Recognition of a Streptomyces peptidoglycan-binding domain by a helical minibinder

The surface covered by the binder was a largely helical patch on a peptidoglycan-binding domain-containing protein from Streptomyces. It presented a leucine and a tryptophan among charged side chains, together with the end of the chain.

Target sequence: MSAESFGTLATNNLGLTERQAKDVQLWLRWNYEYTGSIDGLLGTNSWKAMQRHLAARWGYNDSIDGIVGTNTIKALQRMLRGHGYNGPIDGIAGDGTRAAFAKFADVHG

Starting binder, 65 residues: QLTPEELFKEYKKEIKKLKKKGSVKDAEKALDKYVKLMKKAGASPKIFKEAQKIYFEVLDEIKAR

The two are predicted to dock like this:
């Protein structure tokens, strides 16, 4: 077994299609130092880059660890207010959060 | 110094040549190059979205060969 065959264990697209996730990954590559594959699978490195964005612009003040936890989702929801999210900033990625994230992916912020 | 629109025009010319003769890696390098240049020139987000659209269209053509 090659060491390079090991995949990302904690991927979370939050409902994005493969193409939408690839679009987000390219945006993260150009703006927030994403160095991973453009594979449409938002893993730890994708979420670290997203956390850098959320820290720079959306009030995320926790670890850049790639873990999609409550504080990451709260910051994401603040960003998604600009993309049609009307729900609470509660850190729960429900249907409203997922729908707005798809709109973000279609525009790139 | 080239404007974002002029850089995008050059990008389209370069990447479209790869449909016939080029690799996925060549297309990625072209996108990386022109994204860097267009960012430096102050390009708006709309141009990057269009650049990505063309990139994936070219990739589809390369994979179809």
């Amino acid at each position: 077994m090659s060491a390079e065959s090991f995949g990302t264990l904690a991927t979370n697209n939050l409902g994005l299609t493969e193409r939408q996730a690839k679009d987000v990954q390219l945006w993260l590559r150009w703006n927030y130092e994403y160095t991973g594959s453009i594979d449409g699978l938002l893993g730890t490195n994708s979420w670290k880059a997203m956390q850098r964005h959320l820290a720079a612009r959306w009030g995320y003040n926790d670890s850049i660890d790639g873990i999609v936890g409550t504080n990451t989702i709260k910051a994401l929801q603040r960003m998604l207010r600009g993309h049609g999210y009307n729900g609470p900033i509660d850190g729960i990625a429900g249907d409203g959060t997922r729908a707005a994230f798809a709109k973000f992916a279609d525009v790139h912020g | 110094q080239l404007t974002p629109e002029e850089l995008f025009k050059e990008y389209k010319k370069e990447i479209k040549k790869l449909k016939k003769k080029g690799s996925v890696k060549d297309a990625e390098k072209a996108l990386d190059k022109y994204v860097k240049l267009m960012k430096k020139a102050g390009a708006s987000p709309k141009i990057f979205k269009e650049a990505q659209k063309i990139y994936f269209e070219v990739l589809d053509e390369i994979k179809a060969r």

Every structure and binding outcome described here was predicted by computation, and none was measured.

At the start, the binder's second helix laid L31 and V35 against target W30, while E28 and D32 formed salt bridges with target R29. Its third helix gathered Q52, Y55 and F56 around target L26 and paired K49 with target D23. Each step edited the parent, meaning the best binder so far, and was judged against it.

Step 1. The edit F56L replaced a phenylalanine that rested against target R19, K22 and L26. Predicted affinity was essentially unchanged, and the parent was kept. Leucine reached the same residues, although binder L31 lost touch with target L26. In this setting, an aliphatic side chain seemed to serve as well as an aromatic ring.

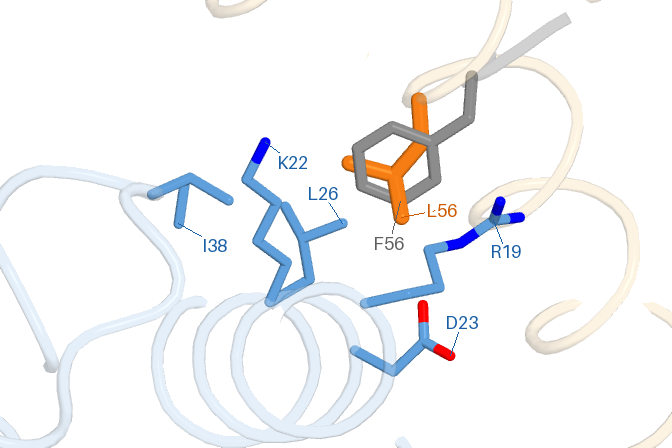
F56L beside target R19, K22, D23, L26 and I38, with the old side chain gray, the new one orange and target residues blue. These views use one predicted model apiece and draw its polar contacts as dashes; the text follows the consensus of the predictions, so the two can differ.

Step 2. V35A trimmed a valine in the second helix that lay against target W30. The variant was predicted to bind worse. It could not be placed reliably on the target, but removing two methyl groups plausibly left less nonpolar surface to meet the indole ring.

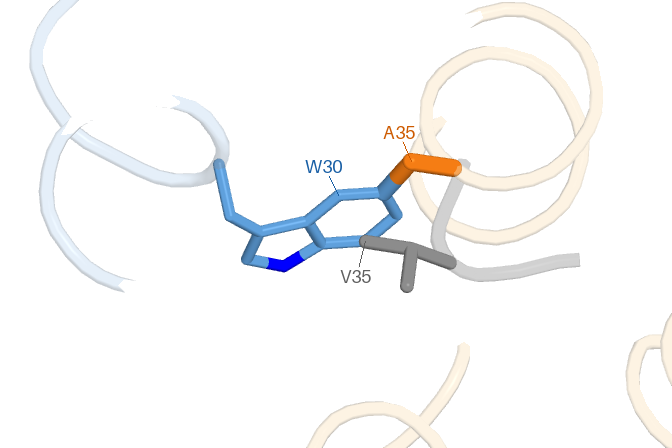
V35A beside target W30.

Step 3. V35A was combined with Q52M, altering both the valine on target W30 and a glutamine on target L26. The pair came out behind in the prediction. No dependable binding arrangement emerged, and a flexible, nonpolar methionine evidently did not make up for the smaller residue at position 35.

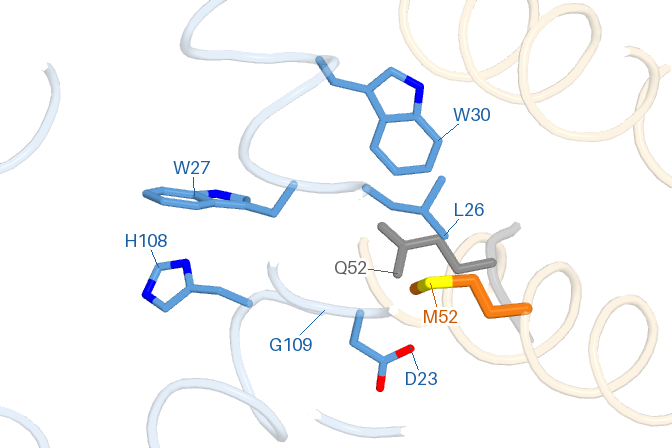
Q52M with target D23, L26, W27, W30, H108 and G109.

Step 4. L31V, V35A, Q52R and E57D were made together. L31 had touched target L26 and W30, V35 target W30, and Q52 target L26, while E57 had no steady partner. Predicted affinity increased, and this design became the parent. R52 formed a salt bridge with target D23, lay along L26, W30 and G109, and hydrogen-bonded to the backbone of H108 and G109. Binder V31 and A35 both met target W30, and D57 remained free. Elsewhere, D32 gained a hydrogen bond to target W30, and F56 reached target I38. Arginine, with its long aliphatic stem and charged tip, seemed well suited to this mixed surface, though its share could not be separated from those of the other edits.

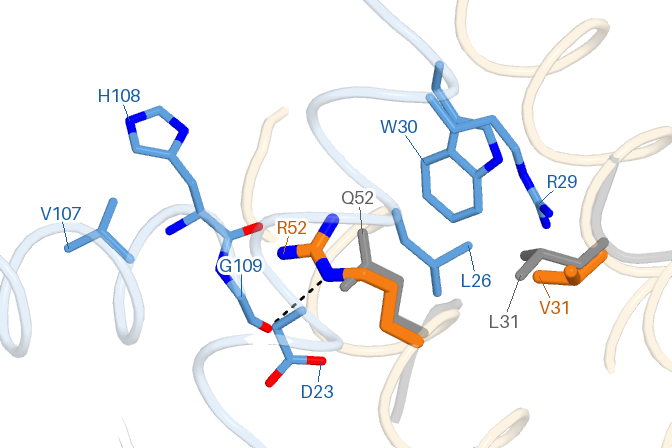
Q52R and L31V among target D23, L26, R29, W30, H108 and G109.

Step 5. F56L was applied to the new parent, where the ring touched target R19, K22, D23, L26 and I38. The result was a better predicted binder, and the edit was carried forward. L56 kept only target R19, K22 and D23, but binder D57 and D60 gained salt bridges with target R19, and R52 reached target W27. The E28 bridge to target R29 and the D32 hydrogen bond to target W30 were lost. The smaller side chain may have let the third helix settle more favorably. Since the same edit had been neutral in step 1, its value apparently depended on its surroundings.

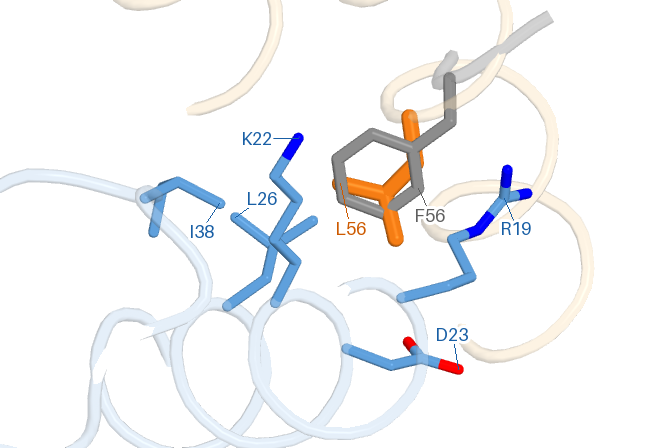
F56L with target R19, K22, D23, L26 and I38.

Step 6. This step combined E28D, D32G, Y55F and L59F. E28 had grazed target R29 and D32 had formed a salt bridge with it, while Y55 and L59 leaned on target L26 and I38, respectively. The predicted effect was strongly negative, leaving the binder's position uncertain. Glycine removed a charge partner for target R29 and may have loosened the helix, but no edit could be singled out.

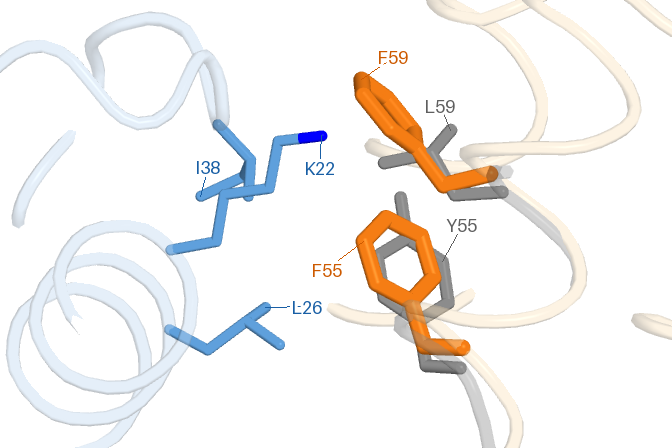
Y55F and L59F near target K22, L26 and I38.

Step 7. A35T enlarged the alanine that sat against target W30. Predicted affinity decreased sharply. Threonine still touched the tryptophan, and L56 gained contact with target L26, but R52 lost its salt bridge with target D23. A branched side chain bearing a hydroxyl may have fitted the ring poorly and shifted the binder enough to disturb an ion pair on its other helix.

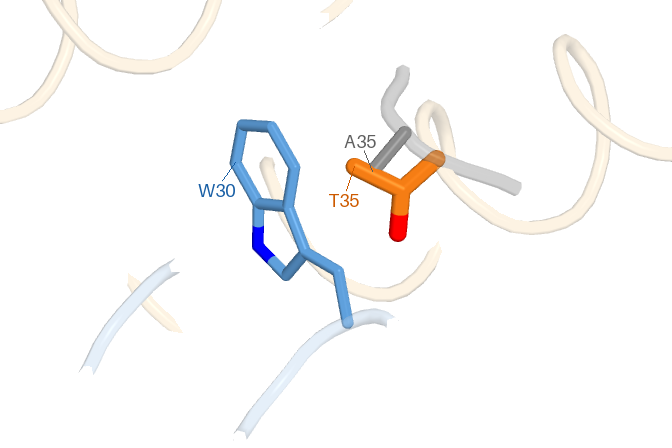
A35T next to target W30.

Step 8. L56Q put an amide in place of the leucine lying on target R19, K22 and D23. The variant was a far poorer predicted binder and yielded no trustworthy complex. Although those target residues were charged, leucine had probably been covering their hydrocarbon portions, a task less suited to glutamine.

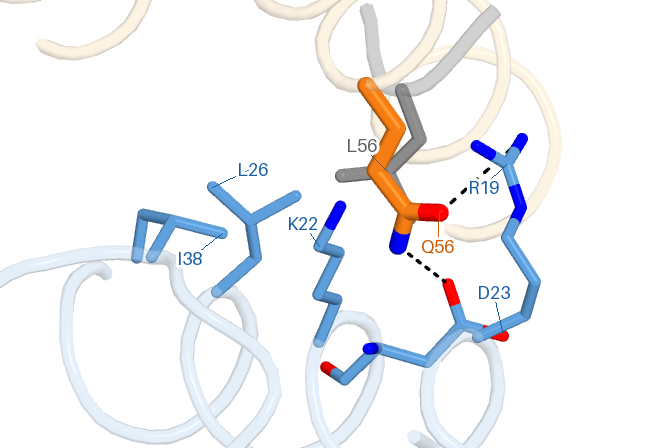
L56Q with target R19, K22, D23, L26 and I38.

Step 9. R52K exchanged one positive side chain for another. The arginine had paired with target D23, touched L26, W27 and W30, and both touched and hydrogen-bonded to H108. Lysine came out far behind in the prediction. It still met target D23, L26, W30 and G109 and bonded to the backbone of H108 and G109, while binder K63 gained a hydrogen bond to the backbone of target I38. However, the salt bridge and the contact with target W27 were gone. Charge alone appeared insufficient without arginine's broad, flat guanidinium group.

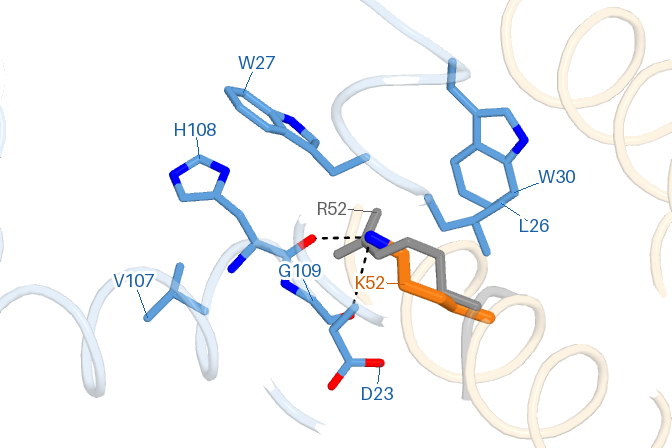
R52K among target D23, L26, W27, W30, H108 and G109.

Step 10. V31I and D60Y altered a valine on target W30 and an aspartate that bridged to target R19 and K22. The design was predicted to bind much worse, with no well-defined placement. Loss of the negative charge was a plausible cause, although crowding by isoleucine could also have contributed.

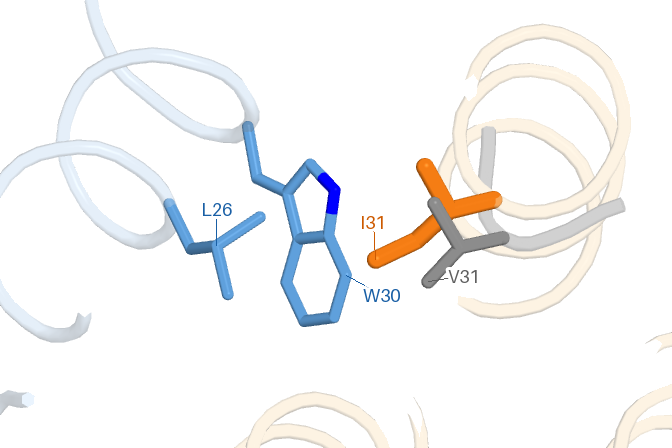
V31I beside target L26 and W30.

Step 11. The edits were D32W, K39I, F48M and K63W. D32 had paired with target R29, K39 had bonded to the backbone of target W30, F48 had rested on that tryptophan, and K63 had sat near the like charge of target K22. Predicted affinity decreased greatly, and the new contacts could not be established. Trading directed polar interactions for nonpolar bulk may have outweighed any relief from charge repulsion.

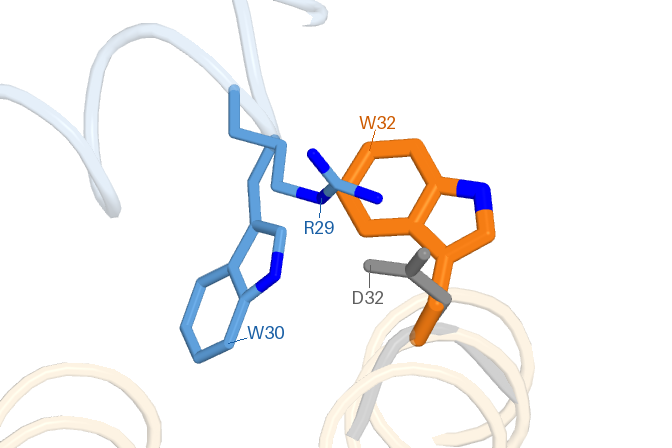
D32W near target R29 and W30, with the variant laid onto the parent's pose.

Step 12. K36M and L59E changed a lysine with no lasting target contact and a leucine that touched target I38. The predicted effect was strongly positive, and both edits passed into the parent. E59 lay along target K22 and formed a salt bridge with it, while M36 made no steady contact. D32 regained its hydrogen bond to target W30, and R52 now also pressed against target D23. The new ion pair offered the most direct explanation, though an indirect effect of methionine remained possible.

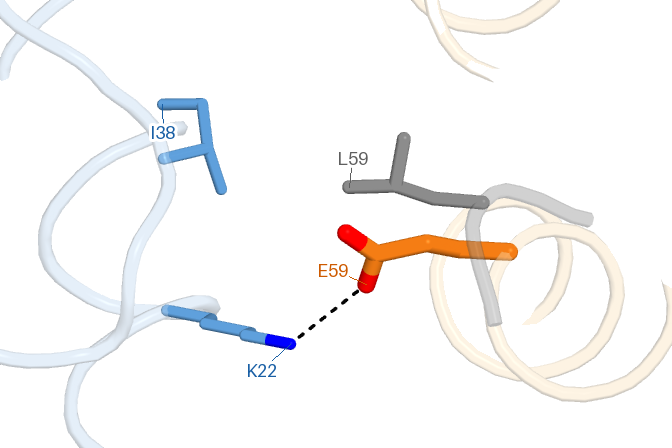
L59E with target K22 and I38.

Step 13. L56N substituted asparagine for the leucine against target R19, K22 and D23. This variant was predicted to bind far worse, and its orientation was unresolved. As with glutamine, a polar amide seemed a poor replacement for hydrocarbon, and asparagine's low helix propensity may have added to the cost.

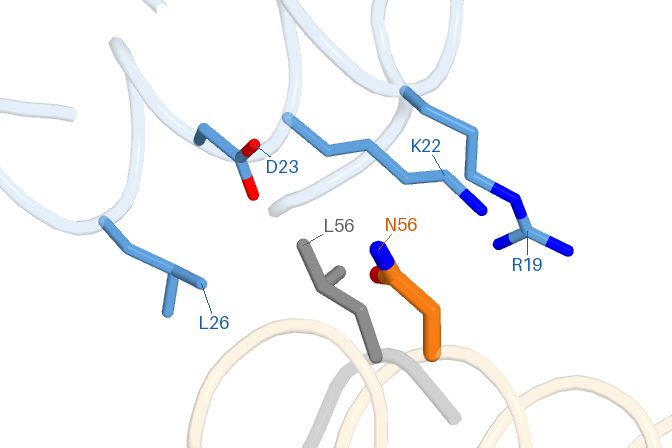
L56N beside target R19, K22, D23 and L26.

Step 14. K53D reversed the charge of a lysine that only brushed target R19. The variant came out about level in the prediction, so the parent stayed. D53 made a backbone hydrogen bond with target R19 but brought its negative charge close to target D23. The gain and the repulsion may have cancelled.

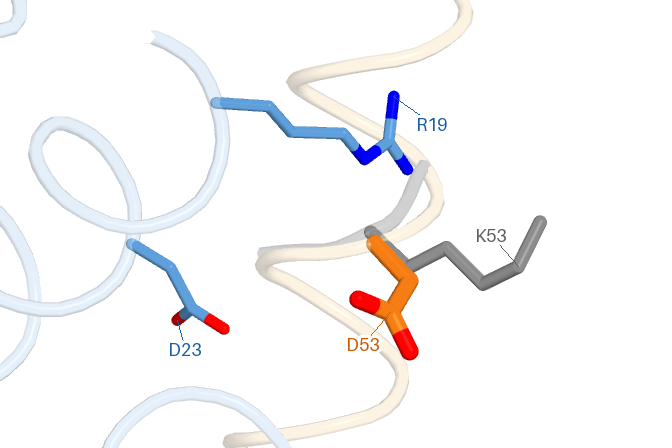
K53D near target R19 and D23.

Step 15. F48D replaced a phenylalanine that leaned on target W30. The edit gave a poorer predicted binder. Aspartate still touched the tryptophan, but a small carboxylate, costly to strip of water, was probably a weaker partner for the indole than another aromatic ring.

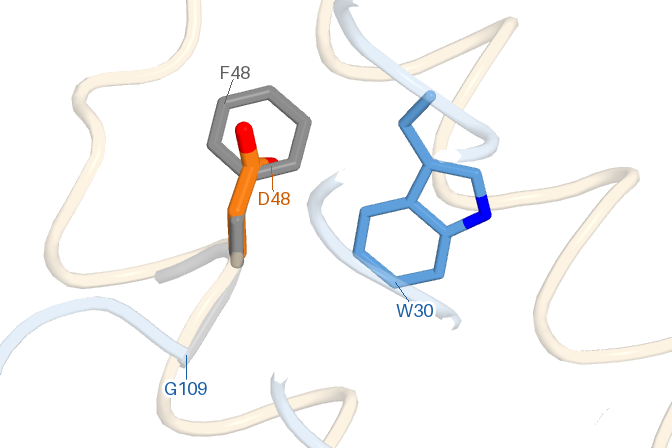
F48D with target W30 and G109.

Step 16. D32Y, P45H, R52K and D57W were introduced together. D32 had engaged target R29 and W30, P45 had touched target G109, R52 had spanned target D23, L26, W27, W30 and H108, and D57 had paired with target R19. The design came out well behind in the prediction, without a credible bound structure. R52K alone had been costly in an earlier parent, and removing the acidic partners of target R19 and R29 probably compounded the loss.

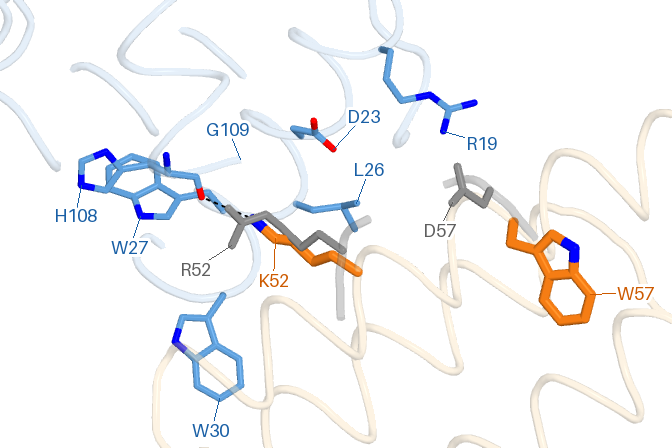
R52K and D57W among target R19, D23, L26, W27, W30 and H108.

Step 17. This step brought D32H, K49R, E59K and K63E. D32 had bonded to target R29 and W30, and K49 to the backbone of target D106. E59 had paired with target K22, which also lay near binder K63. Predicted affinity decreased steeply, and no reliable geometry was obtained. A lysine at position 59 may have repelled target K22, while histidine probably weakened the link to target R29, but the individual effects were unresolved.

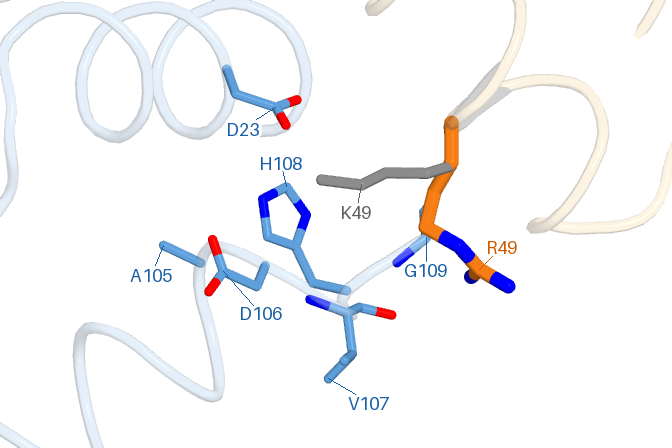
K49R near target D23 and A105 through G109, with the variant laid onto the parent's pose.

Step 18. V31L, S44D, P45I and L56F were combined. V31 had touched target W30, P45 target G109, and L56 target R19, K22 and D23, while the loop residue S44 had no steady partner. The variant was a much poorer predicted binder, too uncertainly placed for contacts to explain why. Leucine 31 and phenylalanine 56 had both been accommodated in the starting binder, so any penalty from their size would have depended on context.

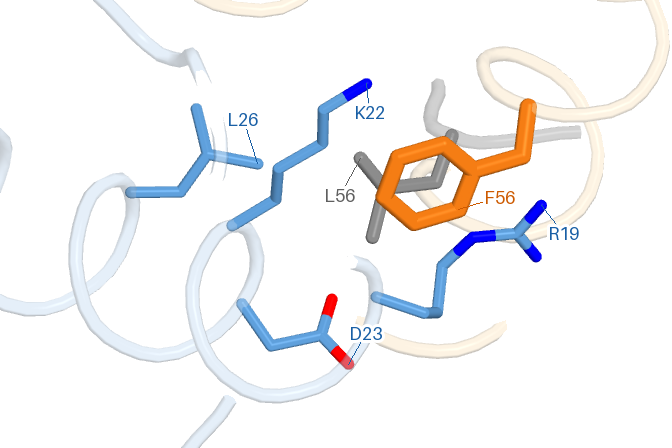
L56F beside target R19, K22, D23 and L26.

Step 19. M38A, S44E, K46E and E59I changed three residues without steady target contacts and the glutamate paired with target K22. The predicted effect was large and negative. I59 only skimmed that lysine, and the other new residues stayed unengaged. The lost salt bridge was the likeliest reason, in keeping with step 12, although the other edits could have affected the binder's fold or overall charge.

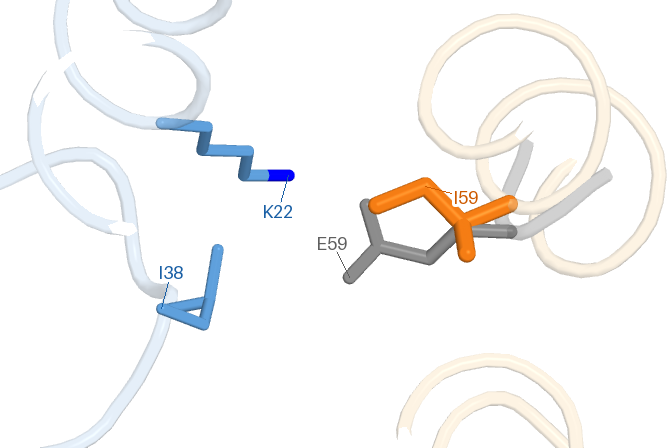
E59I with target K22 and I38.

The best design was the one from step 12, a far better predicted binder than the start, with a confidently modelled interface. It carried L31V, V35A, K36M, Q52R, F56L, E57D and L59E.

Final binder: QLTPEELFKEYKKEIKKLKKKGSVKDAEKAVDKYAMLMKKAGASPKIFKEARKIYLDVEDEIKAR

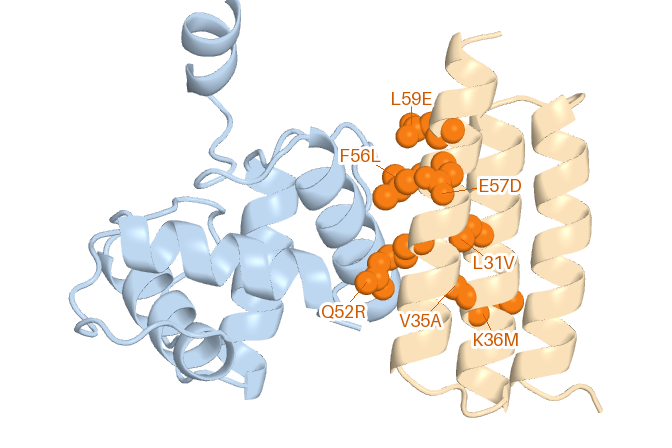
The whole final complex, with the target pale blue, the binder pale orange and side chains that differ from the start as orange spheres.

The predictions favored a binder with arginine at position 52, where it joined target D23 to H108 while lying across L26, W27 and W30. Nonpolar side chains completed this core: V31, A35 and F48 against target W30, the ring of Y55 on target L26, and L56 against target R19, K22 and D23. Around it, acidic residues answered the target's positive charges, with D32 facing R29, D57 and D60 facing R19, and E59 facing K22. Binder K39 and K49 added hydrogen bonds to the target backbone, though neither was tested alone.

The clearest things to avoid were lysine at binder position 52, an amide at 56, threonine at 35 and aspartate at 48. Alanine at 35 was favored only in company with other edits. Every combination that removed the acid at 32, 57, 59 or 60 also fell far behind, suggesting that the predictions favored keeping this acidic rim intact around a closely fitted, largely nonpolar core.